# Nanobody substitutions against a TonB C-terminal domain-containing protein

The starting design is a nanobody of 120 residues, modelled against the strands of a bacterial TonB C-terminal domain-containing protein.

Target: MLRHPDIQYFVLLKRVFKTTFDPIGALRAAFTNNQITRGSVETVLGVTLDAKGNLAELFVFKSSGISEYDQETLRTIRASAPFSTPPQKLLDAEGVIRMSWTFTVYL

Starting nanobody: QVQLQESGGGLVQAGGSLRLSCAASGSTSGIIRMDWDRQAPGKQRELVATITSDGSTDYADSVKGRFTISRDNAKNTVYLQMNSLKPEDTAVYYCNAAVSISPLIFRKYWGQGTQVTVSS

Predicted complex (target, then binder):
């Protein structure tokens, strides 16, 4: 487990994402189109922030297989920007923080 | 640690083709994405092509239809097939890998680059 200040930054981000994320429309569309064949839907995103908390890079590491769900996860990250300033010690040699964020809904 | 070795660069006339290779070695099981980037003199580095571990690909608009990224999992090697080359494709091409180091953090590892020069 990371030190308390490191964990707190991720907790802050998670809170913003939980408030912003609204997958209901995408899930209803997927049900209507018979796209849901499993007990959960999951997208994994790569999220890179610069030293000021601006979104520098955003991409899908692992698609859910449901395009509208993936798009809602991407919208969530974009709508949450700009973010709180990352702690200096979390920045890599390029001056950014590179994170993986998983968006899972159990059905 | 992941080490990346590019090869296949060189001098080619406009309209020609080259195939770049990027061989990955070391702790390669954590690789979730491999990219080709390029940097022309006096320009910022730009993303050219991407392949994720699930096989999904994406391209910069400037190279769509001319460049193809592919992967040989048995060799841990990613390729960039570059067709219909133009002088503006002249750059150093860098391979990089996004490697998961924990559930929340990934790191990027870079190759040393290979020069591609397209003459008119």

Numbering is sequential along each chain and follows no antibody scheme. The nanobody's CDR3 runs alongside a target strand, with backbone hydrogen bonds from its L104 and F106 to target S100 and R98. Binder I32, R33, A98 and F106 gather around target F61, while binder R33 and K108 form salt bridges with target E57.

Everything here is computational: structures and outcomes alike come from prediction, with no assay behind them. Each step alters the template, meaning the best design so far.

## F to Y at position 106

Binder F106, in CDR3, packs against target G46, F59, F61, R98 and M99. Relative to the template, predicted binding is essentially unchanged with tyrosine. The G46 contact goes but the others remain, so the added hydroxyl seems merely tolerated. The template keeps F106.

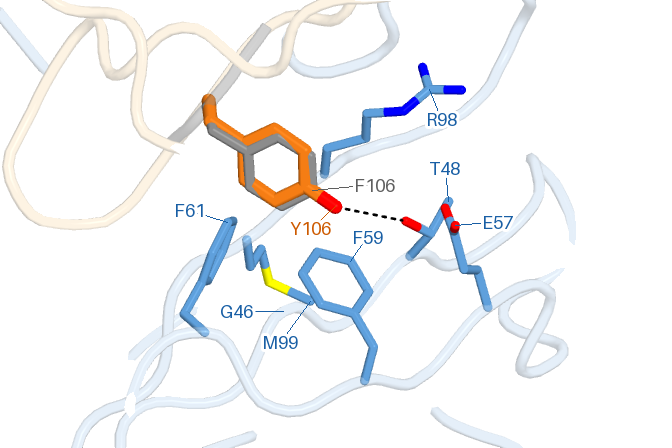
F to Y at position 106 near target F59, F61 and R98, with the old side chain gray, the new one orange and target residues blue. Here and below, any dashes link polar atoms that lie close in one sampled model; a bond that most other predictions lack is treated as absent in the text.

## R to E at position 33

Binder R33, in CDR1, pairs with target E57 and lies against F59 and F61. Next to the template, this variant is predicted to bind worse. Glutamate retains only F61, and binder K108 and W110 lose their bonds to target E57 and E94. Lost packing and an acid near E57 may both contribute. R33 stays.

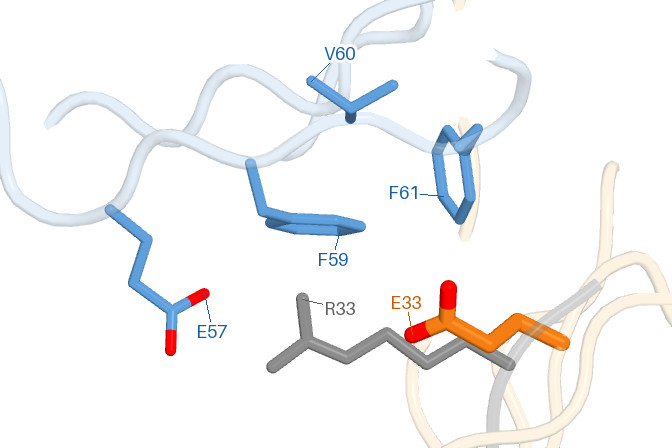
R to E at position 33, with target E57, F59 and F61.

## I to V at position 32

Binder I32, also in CDR1, rests on target F61. The bottom line is that predicted binding is about the same. Valine still reaches the ring, so the missing carbon apparently matters little. The template is unchanged.

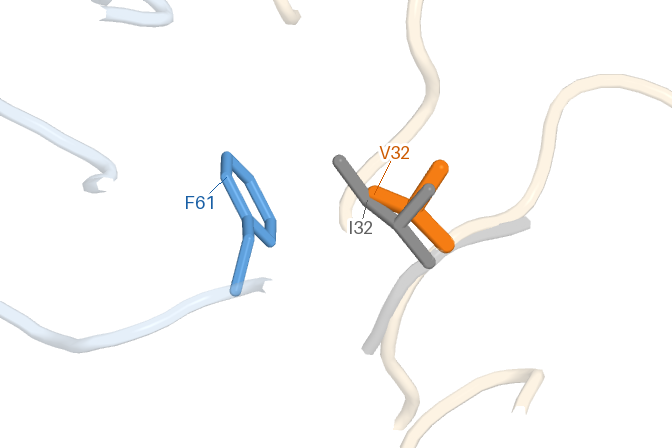
I to V at position 32, with target F61.

## K to Y at position 108

Binder K108, in CDR3, pairs with target E57 and packs against R98 despite their like charges. Think of this substitution as a large downgrade to predicted binding. The variant cannot be placed on the target with confidence, leaving no contacts to interpret. Losing the charge or adding a rigid ring could be responsible. K108 stays.

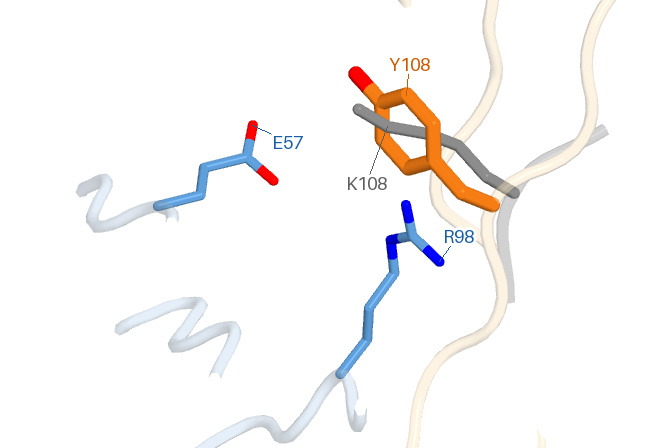
K to Y at position 108, with target E57 and R98.

## T to V at position 52

Binder T52, in CDR2, only grazes target V60 and F61. The valine variant is expected to bind about equally well. Replacing the hydroxyl with a methyl brings packing on F61, seemingly too peripheral to matter, and is not adopted.

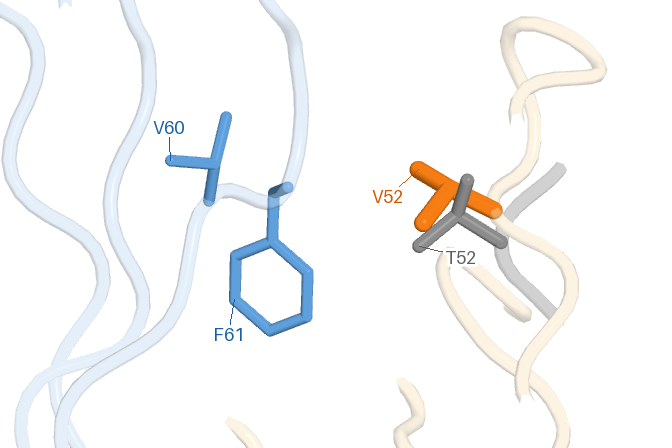
T to V at position 52, with target V60 and F61.

## F to S at position 106

The ring of binder F106 spans target F59, F61 and M99, among other neighbors. With serine, predicted binding deteriorates. This residue now contacts only target R98, keeping the backbone hydrogen bond, and binder K108 loses its salt bridge. Serine is probably too small to cover this nonpolar surface, and F106 stays.

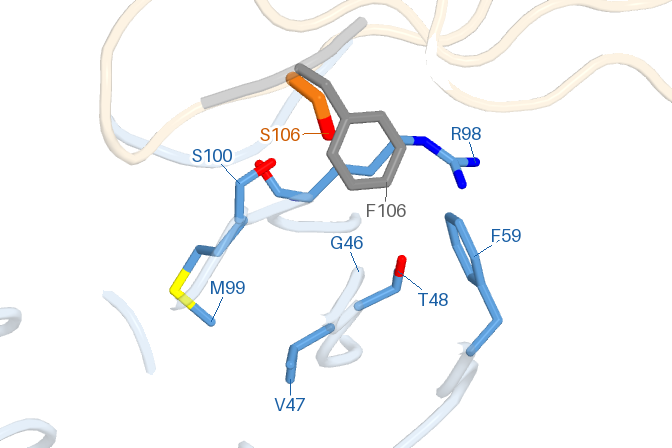
F to S at position 106, with target F59, R98 and M99.

## A to L at position 98

Binder A98, in CDR3, touches target F61. The leucine variant is predicted to bind as well as the template. It packs on F59 instead, while binder R33 loses F59 and K108 loses its bridge to target E57. Gains and losses may cancel, and A98 is retained.

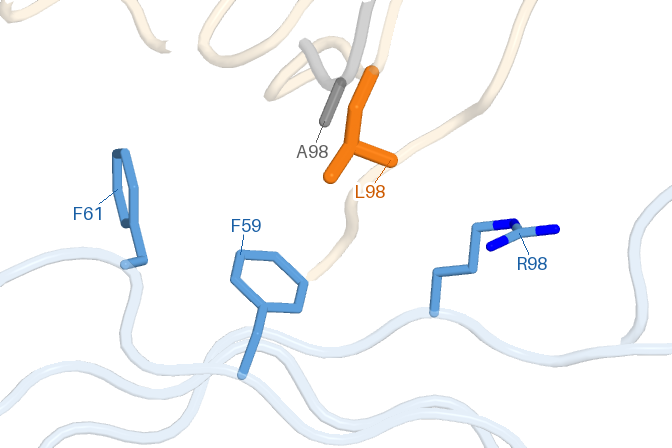
A to L at position 98, with target F59, F61 and R98.

## K to R at position 108

Binder K108 lies between target E57 and R98. With arginine, the upshot is no real change in predicted binding. The salt bridge and packing both survive, suggesting that either long, positive side chain fits. The template keeps lysine.

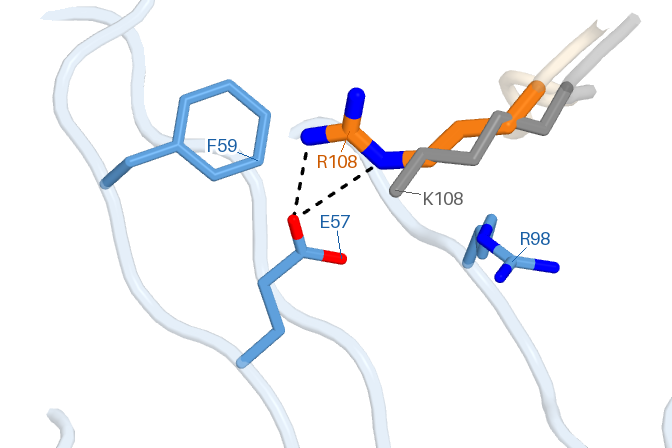
K to R at position 108, with target E57, F59 and R98.

## F to W at position 106

Binder F106 covers target G46, F59, F61, R98 and M99. Think of tryptophan as an upgrade to predicted binding. It gives up G46, keeps the rest, reaches S100 and adds a hydrogen bond to the M99 backbone. The larger ring probably fills the site better while offering an NH donor. W106 enters the template.

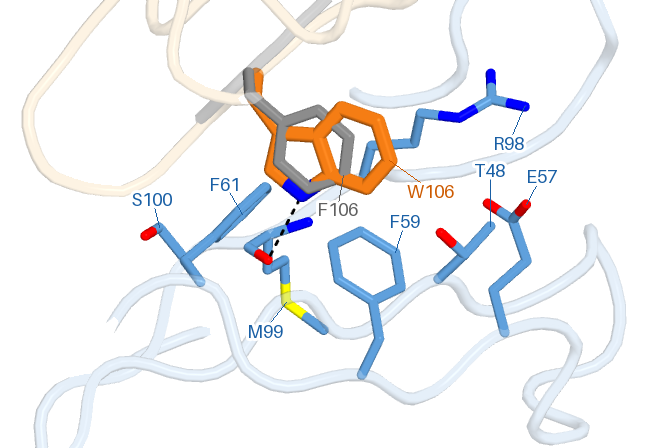
F to W at position 106, with target F59, F61, R98, M99 and S100.

## I to L at position 32

Binder I32 packs on target F61. The leucine variant is expected to bind better than the W106 template. Its partner is still F61, so the contacts do not explain the gain, though branching farther from the backbone may ease the fit. L32 joins W106 in the template.

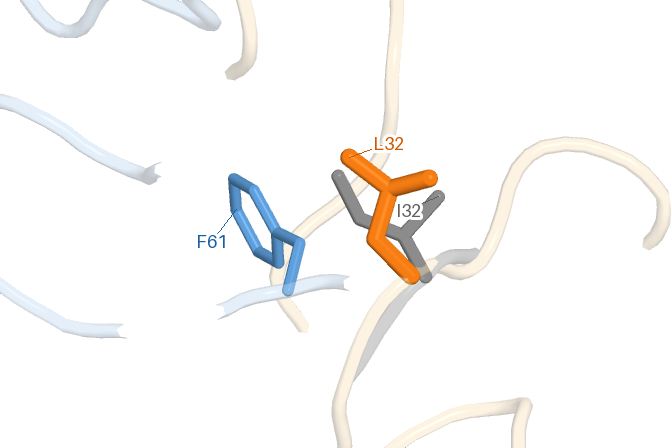
I to L at position 32, with target F61.

## D to F at position 54

Binder D54, in CDR2, brushes target F61, K62 and S63. Relative to the template, predicted binding holds steady. Phenylalanine packs on F61 and K62, but extra contact at this edge appears to add little. D54 stays.

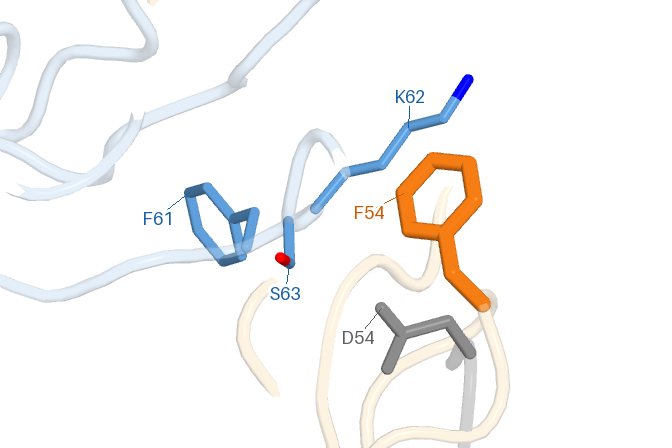
D to F at position 54, with target F61, K62 and S63.

## W to Q at position 106

Binder W106 packs on target F59, F61 and the R98 to S100 stretch. Next to the template, the glutamine variant is predicted to bind far worse. It keeps the hydrogen bonds to R98 and M99 and adds another to S100, but loses F59, as serine did. Polar bonds seem unable to replace aromatic packing here. W106 stays.

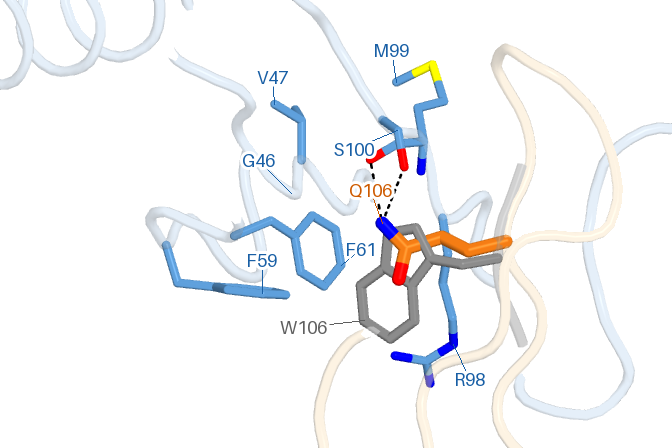
W to Q at position 106, with target F59, F61, M99 and S100.

## R to N at position 33

In the current template, binder R33 packs on target F59 and F61 without its earlier salt bridge. The bottom line for asparagine is poorer predicted binding. It touches only F61, suggesting that arginine's reach to F59 matters. R33 is retained.

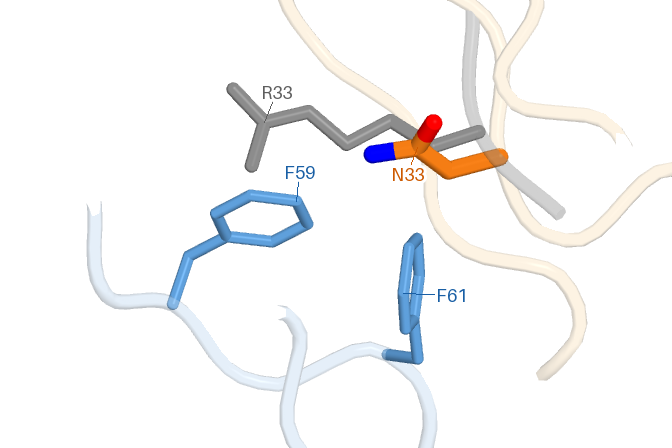
R to N at position 33, with target F59 and F61.

## D to V at position 54

Binder D54 sits at the fringe of target F61, K62 and S63. Think of valine as neutral for predicted binding. It just skims F61, again suggesting that little depends on this side chain. The template is unchanged.

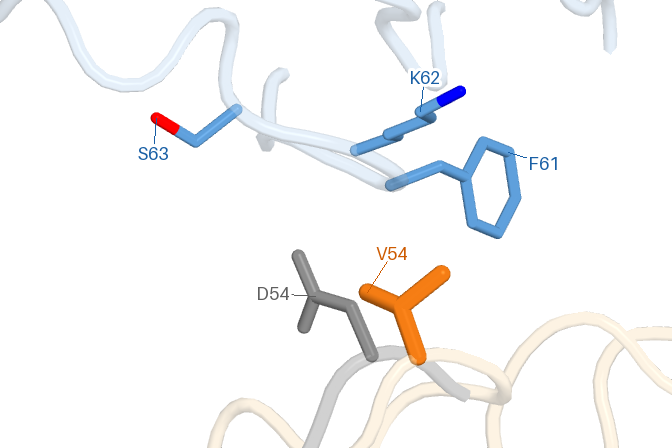
D to V at position 54, with target F61, K62 and S63.

## L to Q at position 104

Binder L104, in CDR3, packs on target F10, a helix residue, and pairs its backbone with S100. The glutamine variant is expected to bind about equally well. Both contacts persist, so a polar side chain seems acceptable. L104 stays.

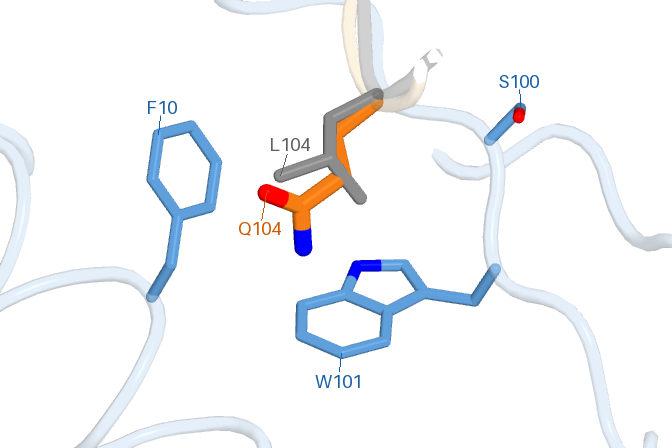
L to Q at position 104, with target F10, S100 and W101.

## L to V at position 104

Binder L104 again starts against target F10 and S100. With valine, predicted binding stays level. Both contacts survive the shortening, consistent with a position that works largely through its backbone. The template keeps leucine.

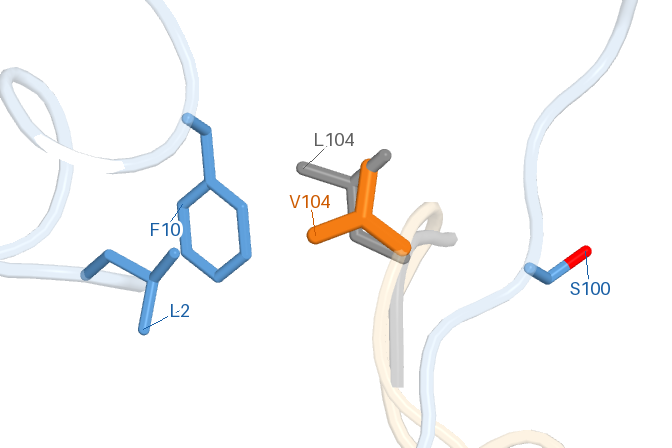
L to V at position 104, with target L2, F10 and S100.

## L to M at position 32

Binder L32 leans on target F61. The methionine variant is predicted to bind as well as the template. It also packs on F61 and, like leucine, has no branch next to the backbone, which may suit this spot. L32 stays.

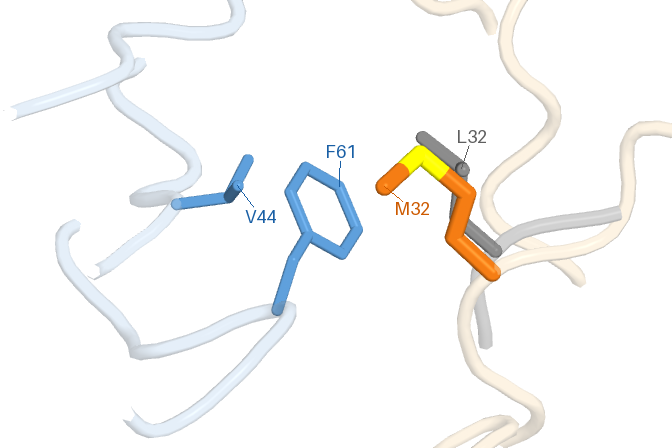
L to M at position 32, with target V44 and F61.

## R to E at position 33, alongside L32 and W106

Binder R33 lies across target F59 and F61. The result with glutamate is weaker predicted binding. F59 contact is lost again, and a new contact between binder L104 and target W101 does not compensate. This template has no R33 salt bridge to break, so lost reach is a plausible cause, perhaps with charge repulsion. R33 stays.

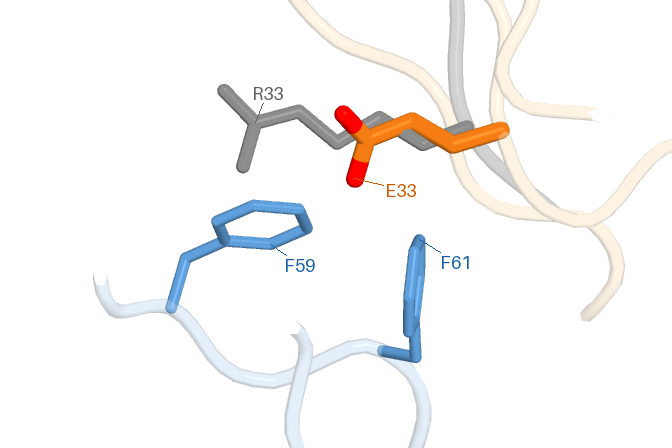
R to E at position 33, with target F59 and F61.

## The resulting design

The best design carries I to L at position 32 and F to W at position 106. It is predicted to bind far better than the start, with moderate confidence in the modelled interface.

Final nanobody: QVQLQESGGGLVQAGGSLRLSCAASGSTSGILRMDWDRQAPGKQRELVATITSDGSTDYADSVKGRFTISRDNAKNTVYLQMNSLKPEDTAVYYCNAAVSISPLIWRKYWGQGTQVTVSS

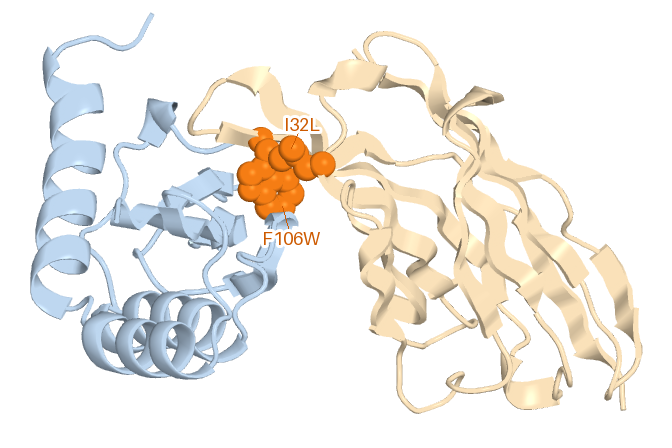
The whole final complex, with the target pale blue, the binder pale orange and the side chains that differ from the start as orange spheres.

## What this target wants

The predictions favor a CDR3 that pairs its backbone with target R98 and S100, together with side chains covering target F59 and F61. Binder position 106 needs an aromatic ring, preferably tryptophan. Position 33 favors arginine, which reaches both target rings, and position 32 favors leucine or methionine against F61. Position 108 suits lysine or arginine near target E57.

Binder positions 52, 54, 98 and 104 tolerate the substitutions tried, without predicted gain. The choices to avoid are serine or glutamine at 106, glutamate or asparagine at 33, and tyrosine at 108.